Biochemist: The site presents leucines and aromatic rings, mostly on helices, with charged residues among them. How does a small binder cover that greasy surface and still accommodate the charges? The target is a probable ArsR-family transcriptional regulator from Rhizobium.

Target sequence: MIENDFFRALADPTRRAIFEKLAAGSMNASALREGMEISQPAMSQHLAVLRRAKLVREERQGRFVNYEVDPDGLALIAQWLAKYRAYWPERIAALKVLLKDMDQ

Starting binder: NEDEDEIVGGKLVKATIARKASRIVREMYSEMLAIILKELEEMLKSGEITEKEFEEYTAIYKLLFKATKAHVLKKLEEMAKQ

Predicted complex (target, then binder):
Amino acid sequence: MIENDFFRALADPTRRAIFEKLAAGSMNASALREGMEISQPAMSQHLAVLRRAKLVREERQGRFVNYEVDPDGLALIAQWLAKYRAYWPERIAALKVLLKDMDQ
Amino acid sequence: NEDEDEIVGGKLVKATIARKASRIVREMYSEMLAIILKELEEMLKSGEITEKEFEEYTAIYKLLFKATKAHVLKKLEEMAKQ
């Protein structure tokens, strides 16, 4: 279910490009449109789809709106990818030990 | 030497811990992506997916792995500064 939402949102090459730009740094919609040759209404629709999928979020800075990758969505993706952890039990165990020491 | 471990009081310092954890994370994400891409190649070969679907799914997986890996590595870096 969750992976279906991510794949539907990222099926569009334009939305993949938007997400990749935001993964490199937050920016507003005008900055996102630079070099993409899409209209402002089309960008707004793409951002709405990515927001609904929890891939991006708005960050308000006064009267300006910036977009960034949504950390809650990234955590869900990481949990979904965790199904592959069974291939590396030794590495998972080592990581758990390291992270336990860091929490002190 | 960047790879030299630093130990204080018999414990690894947070910067060394973050570096070691980051290496494990990068290796795991690389190997996970390789497994998924190989599965996609097999599905293309068997006809379960088209060439267009293969290209789309490959692009999506690469992007998700890149973004998720970057997120985890950033969290490890932040934890080391606390």

Structural biologist: It lays two helices against the site. All structures and binding effects here are computed estimates, untested by experiment.

Biochemist: What happens when binder Glu56, in the second helix, changes to Ser?

Structural biologist: The variant ranks about the same, so Glu stays. Glu56 rests against target Ala11, while Ser only grazes Ala11 and Arg16. That contact seems to matter little.

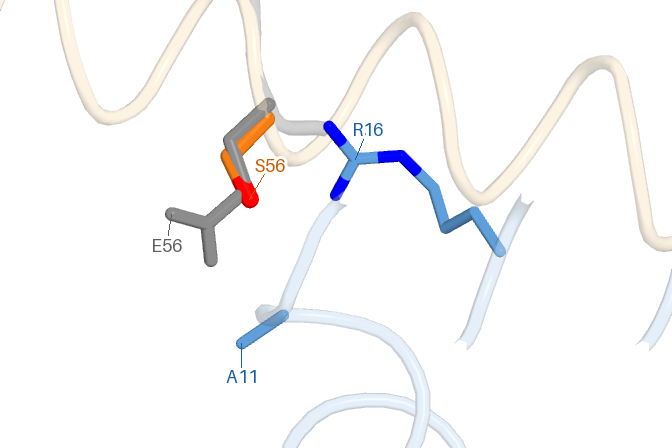
Glu56 to Ser near target Ala11 and Arg16, with the old side chain gray, the new one orange and target residues blue. The close-ups each come from a single predicted structure, whose polar contacts are dashed; only those that persist from model to model count as bonds in the text.

Biochemist: And Lys11 to His, in the first helix?

Structural biologist: The ranking holds level, and Lys stays. His gives up the hydrogen bond to target Gln104 and finds no stable partner, suggesting that this bond is dispensable.

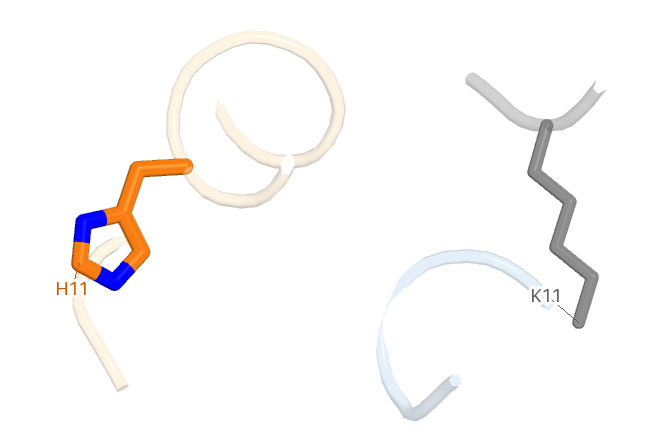
Lys11 to His, with the old binder overlaid on the new pose and no target residue close enough to draw.

Biochemist: What about Glu31 to Phe with Ile36 to Tyr?

Structural biologist: That ranks lower. Tyr36 extends beyond target Tyr84 to Trp80, Leu81 and Lys83. Phe31 lies against target Tyr87 and Trp88, but loses glutamate's hydrogen bond to Trp88 and salt bridge to Arg91. Those polar losses may outweigh the added packing, though either substitution could be responsible.

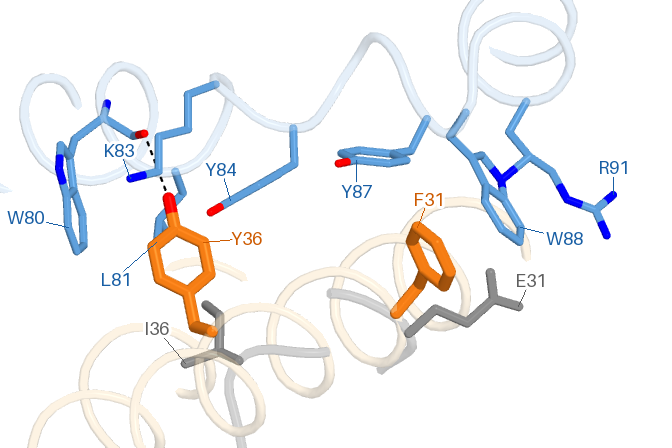
Glu31 to Phe and Ile36 to Tyr, with target Trp80, Tyr84, Trp88 and Arg91.

Biochemist: Ala21 to Trp together with Leu63 to Trp?

Structural biologist: This ranks far lower, and no reliable binding arrangement emerges. Originally, Ala21 skims target Leu95 and Leu98, and Leu63 fits against target Arg16, Phe19 and Glu20. Plausibly one or both sites lack room for an indole.

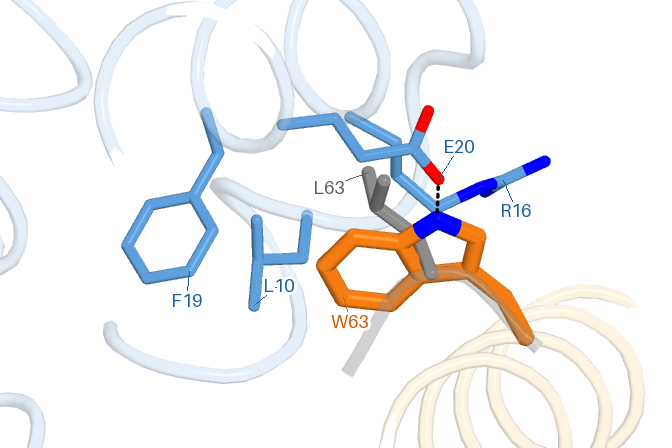
Leu63 to Trp, with target Leu10, Arg16, Phe19 and Glu20.

Biochemist: How does Ala21 to Leu fare alone?

Structural biologist: It ranks lower. Leu makes fuller contact with target Leu95 and Leu98, but binder Ile24 loses target Arg91 and Leu95. I infer that bulk here displaces neighboring packing.

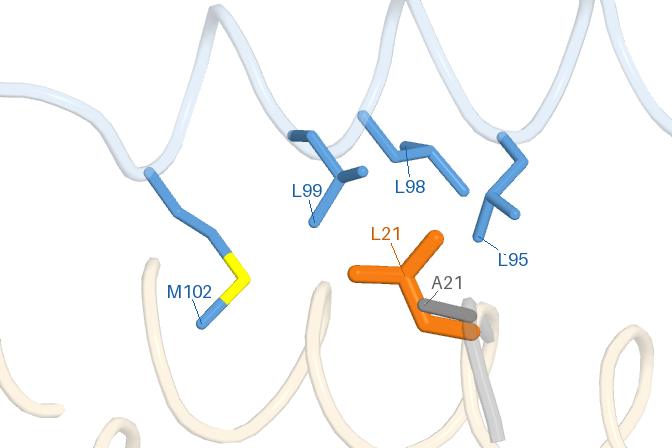
Ala21 to Leu, with target Leu95, Leu98, Leu99 and Met102.

Biochemist: Ile17 to Arg, with Tyr57 to Leu?

Structural biologist: The pair ranks lower. Arg17 retains target Leu98, Asp101 and Met102 and adds a hydrogen bond to the Asp101 backbone, while Leu57 still meets target Phe7. Binder Ile24 again loses contacts, but I cannot assign that to either substitution.

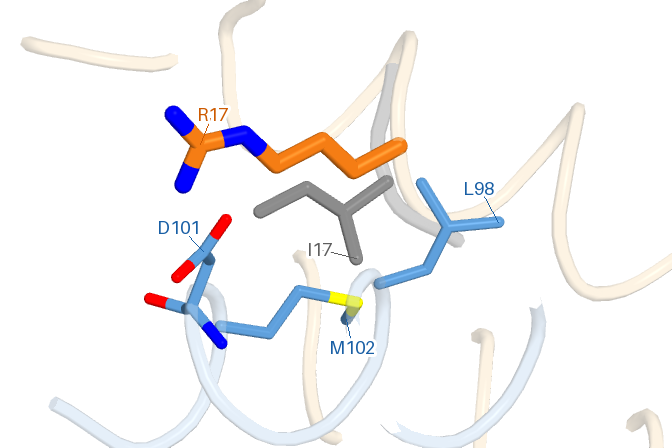
Ile17 to Arg, with target Leu98, Asp101 and Met102.

Biochemist: Val25 to Leu?

Structural biologist: There is no real change in rank, so we still have the starting binder. Both side chains touch target Leu95, and the extra carbon reaches no new partner.

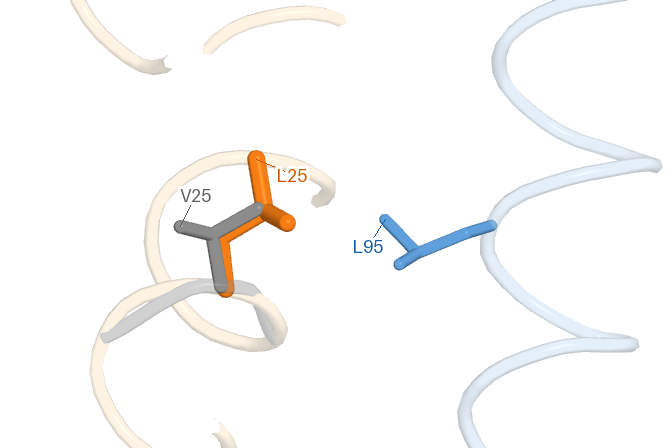
Val25 to Leu beside target Leu95.

Biochemist: Ala67 to Val, in the second helix?

Structural biologist: It ranks higher and becomes the working design. Ala reaches only target Phe19, whereas Val also reaches Ala23. Its two extra methyl groups probably fill a small hydrophobic gap.

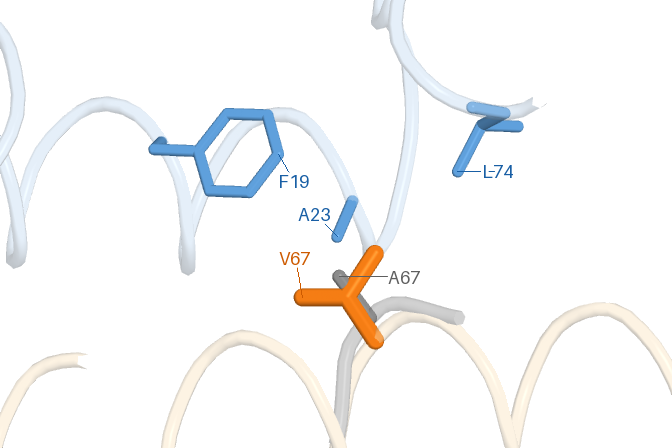
Ala67 to Val, with target Phe19, Ala23 and Leu74.

Biochemist: Met79 to Arg, near the binder's end?

Structural biologist: It ranks alongside the working design, so Met stays. Arg keeps target Met102, adds Leu99 and forms a salt bridge with Asp103. The cost of stripping water from those charges may cancel the gain.

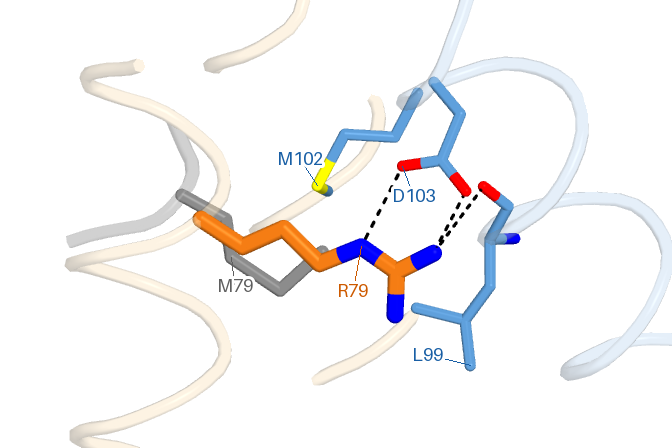
Met79 to Arg, with target Leu99, Met102 and Asp103.

Biochemist: Ile17 to Val plus Ala59 to Phe?

Structural biologist: Those rank far lower. The shorter Val17 loses target Asp101, Phe59 meets target Arg16 just as Ala does, and binder Leu64 leaves target Ile77. These modest shifts do not readily explain so large a fall.

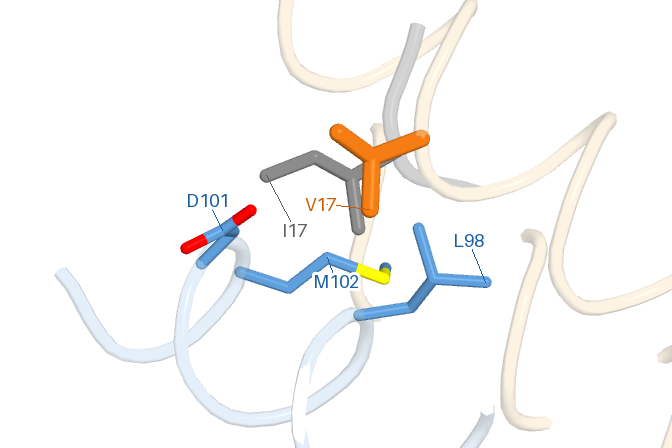
Ile17 to Val, with target Leu98, Asp101 and Met102.

Biochemist: Glu31 to Met with Ile36 to Phe?

Structural biologist: The variant ranks lower. Phe36 adds target Trp80 and Leu81, while Met31 touches target Trp88 without the hydrogen bond or the Arg91 salt bridge. As with the earlier pair here, a missing carboxylate and a ring at 36 are both suspects.

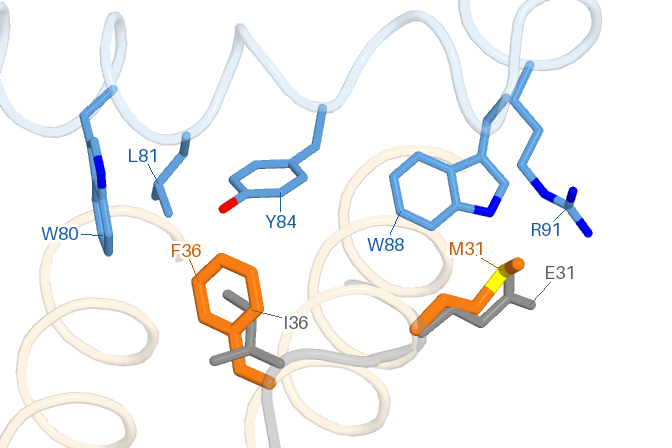
Glu31 to Met and Ile36 to Phe, with target Trp80, Leu81, Tyr84, Trp88 and Arg91.

Biochemist: What does Ile60 to Leu do?

Structural biologist: It ranks far lower. Both isomers contact target Phe7 and Leu10, but with Leu, binder Glu56 loses target Ala11 and binder Ala59 loses target Arg16. Isoleucine branches closer to the backbone, and that shape may seat the helix better, though the contacts hardly account for the size of the drop.

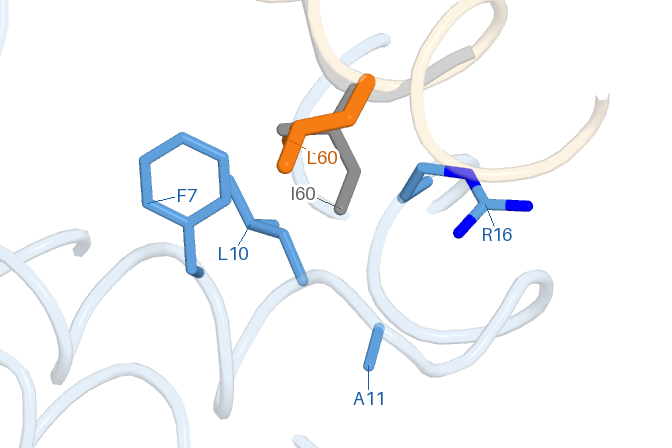
Ile60 to Leu, with target Phe7, Leu10, Ala11 and Arg16.

Biochemist: Lys14 to Ala and Leu76 to Val?

Structural biologist: Together they rank lower. Lys14 lies against target Met102 in the working design, and Leu76 brushes Leu99 and Met102. Neither shorter replacement holds a contact, and binder Met79 also loses Met102, probably leaving that hydrophobic side chain less covered.

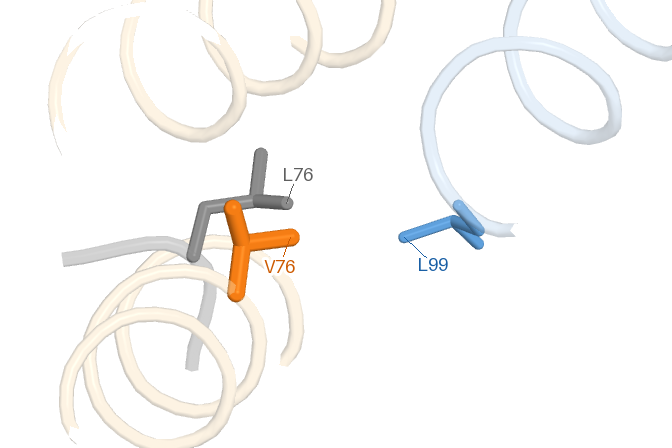
Leu76 to Val near target Leu99.

Biochemist: Val13 to Arg with Ile35 to Lys?

Structural biologist: This ranks higher, and both substitutions enter the working design. Val13 has no stable partner, whereas Arg reaches the backbone of target Asp101 with a hydrogen bond. Lys35 preserves contact with target Tyr87 and Trp88, presumably through its long hydrocarbon stem. Either substitution could supply the benefit.

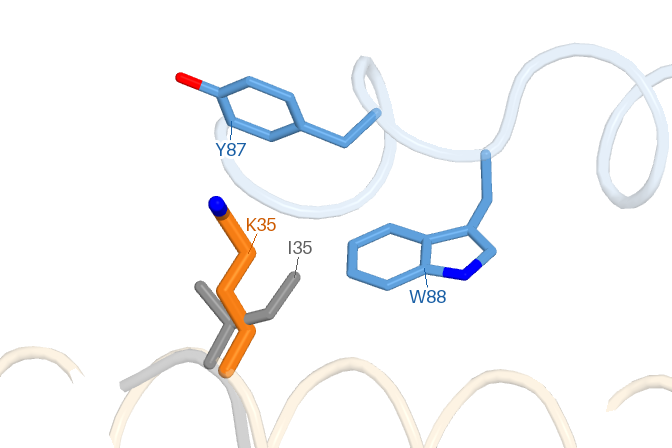
Ile35 to Lys, with target Tyr87 and Trp88.

Biochemist: Glu31 to Asp?

Structural biologist: The rank is essentially unchanged, and Glu stays. Asp loses the hydrogen bond to target Trp88 but still touches its ring and pairs with target Arg91. That suggests the charge matters more than the hydrogen bond.

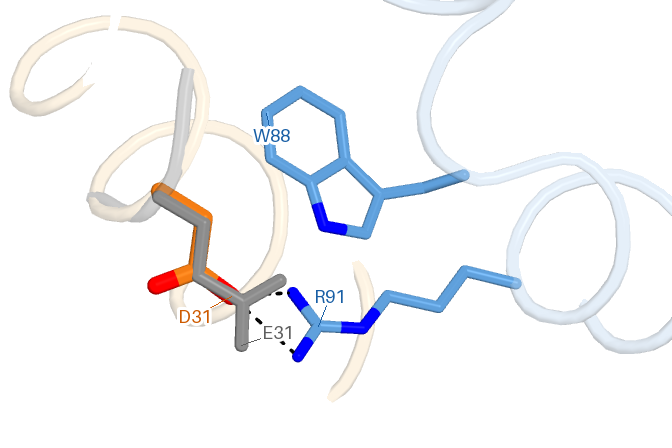
Glu31 to Asp, with target Trp88 and Arg91.

Biochemist: Met32 to Ser with Ile60 to Ala?

Structural biologist: That combination ranks far lower. Met32 nestles against target Tyr84, Arg85 and Trp88, where Ser makes only glancing contact. Ala60 keeps target Leu10 but loses Phe7. Hydrophobic packing thins on both helices, and either loss could dominate.

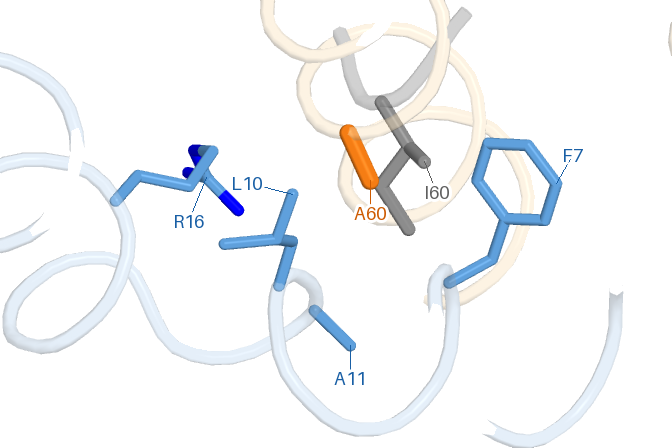
Ile60 to Ala, with target Phe7, Leu10, Ala11 and Arg16.

Biochemist: Met28 to Phe and Ile36 to Val?

Structural biologist: They rank higher and join the working design. Phe28 keeps methionine's partners, target Trp88, Arg91 and Ile92, and adds Arg85 and Leu95, while Val36 retains target Tyr84. Binder Glu39 and Tyr61 gain hydrogen bonds to target Tyr84 and Trp80, respectively. The ring may fill its pocket better, but the smaller valine could contribute too.

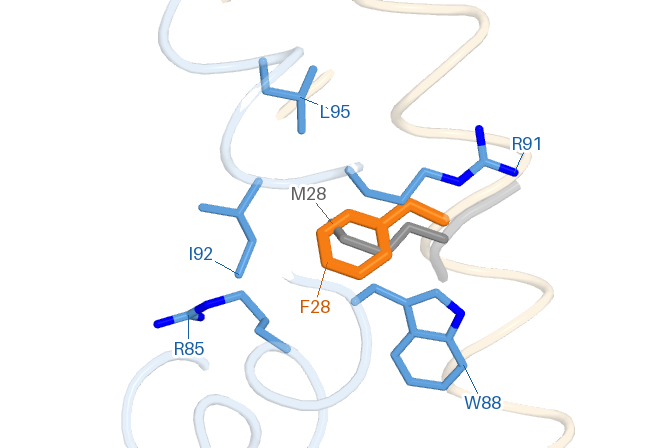
Met28 to Phe, with target Arg85, Trp88, Arg91, Ile92 and Leu95.

Biochemist: Glu39 to Trp?

Structural biologist: It ranks lower. Trp exchanges the hydrogen bond to target Tyr84 for packing, while binder Arg13 loses its backbone bond and binder Phe28 loses target Leu95. The large ring may shift the whole first helix.

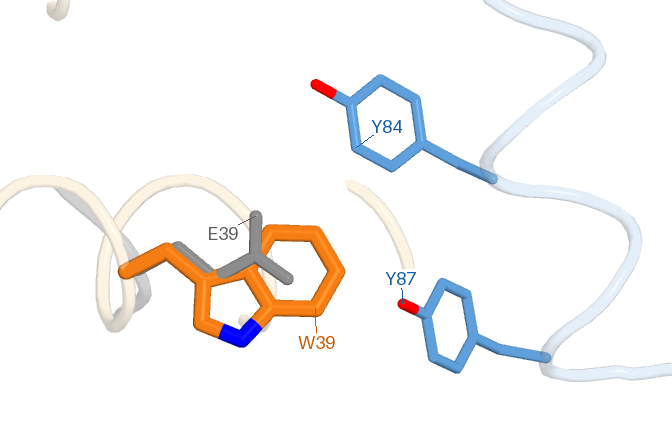
Glu39 to Trp, with target Tyr84 and Tyr87.

Biochemist: Ile17 to Phe with Glu27 to Met?

Structural biologist: This pair ranks far lower. Phe17 trades target Asp101 for Leu99, and Met27 cannot maintain the salt bridge to target Arg91. Binder Arg13, Ala21 and Ile24 lose contacts too. Crowding, lost charge or both could be responsible.

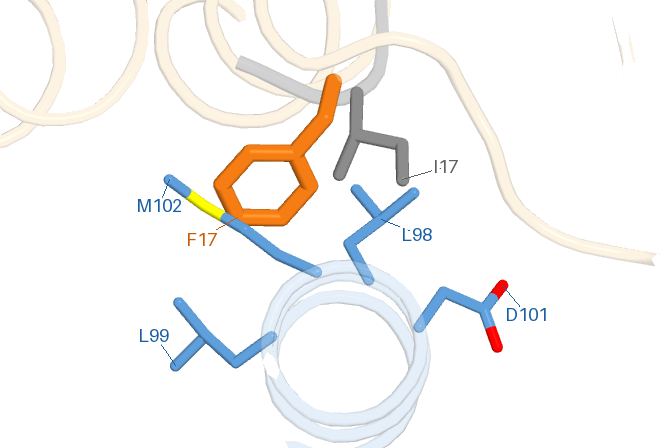
Ile17 to Phe, with target Leu98, Leu99, Asp101 and Met102.

Biochemist: Which design comes out best overall?

Structural biologist: The one carrying Val13 to Arg, Met28 to Phe, Ile35 to Lys, Ile36 to Val and Ala67 to Val. It ranks far higher than the start, with a confidently predicted interface.

Final binder: NEDEDEIVGGKLRKATIARKASRIVREFYSEMLAKVLKELEEMLKSGEITEKEFEEYTAIYKLLFKVTKAHVLKKLEEMAKQ

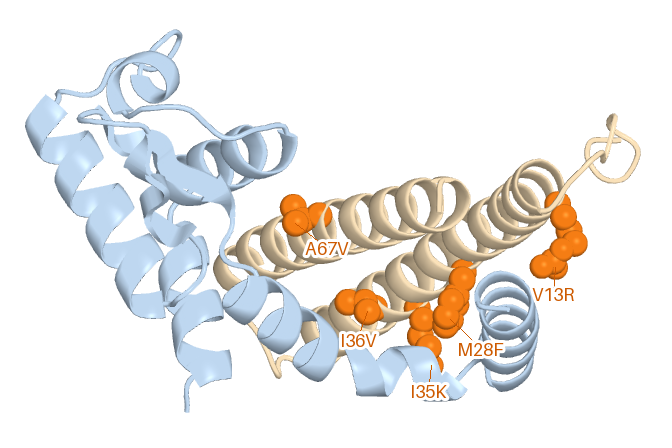
The final complex, with the target pale blue, the binder pale orange and side chains that differ from the start as orange spheres.

Biochemist: So what does this target want from a binder?

Structural biologist: The predictions favor closely fitted hydrophobic side chains. On the binder's second helix, that means Ile60 against target Phe7 and Leu10, and Val67 against target Phe19 and Ala23. On the first, they favor a small Ala21 beside target Leu98. With less certainty, since the evidence comes from paired substitutions, they favor Ile17 against target Leu98 and Met102, Phe28 and Met32 around target Trp88, and a compact Val36 against target Tyr84.

Around that core, the favored design places binder carboxylates at 27 and 31 for target Arg91, Glu39 for target Tyr84, a long-stemmed Lys35 by target Trp88, and Arg13 for the target Asp101 backbone. The predictions argue against bulk at binder positions 21 and 39, reshaping Ile60, and thinning the packing around target Met102 or Trp88. An added contact is no reason to expect tighter binding if it disturbs the fit of its neighbors.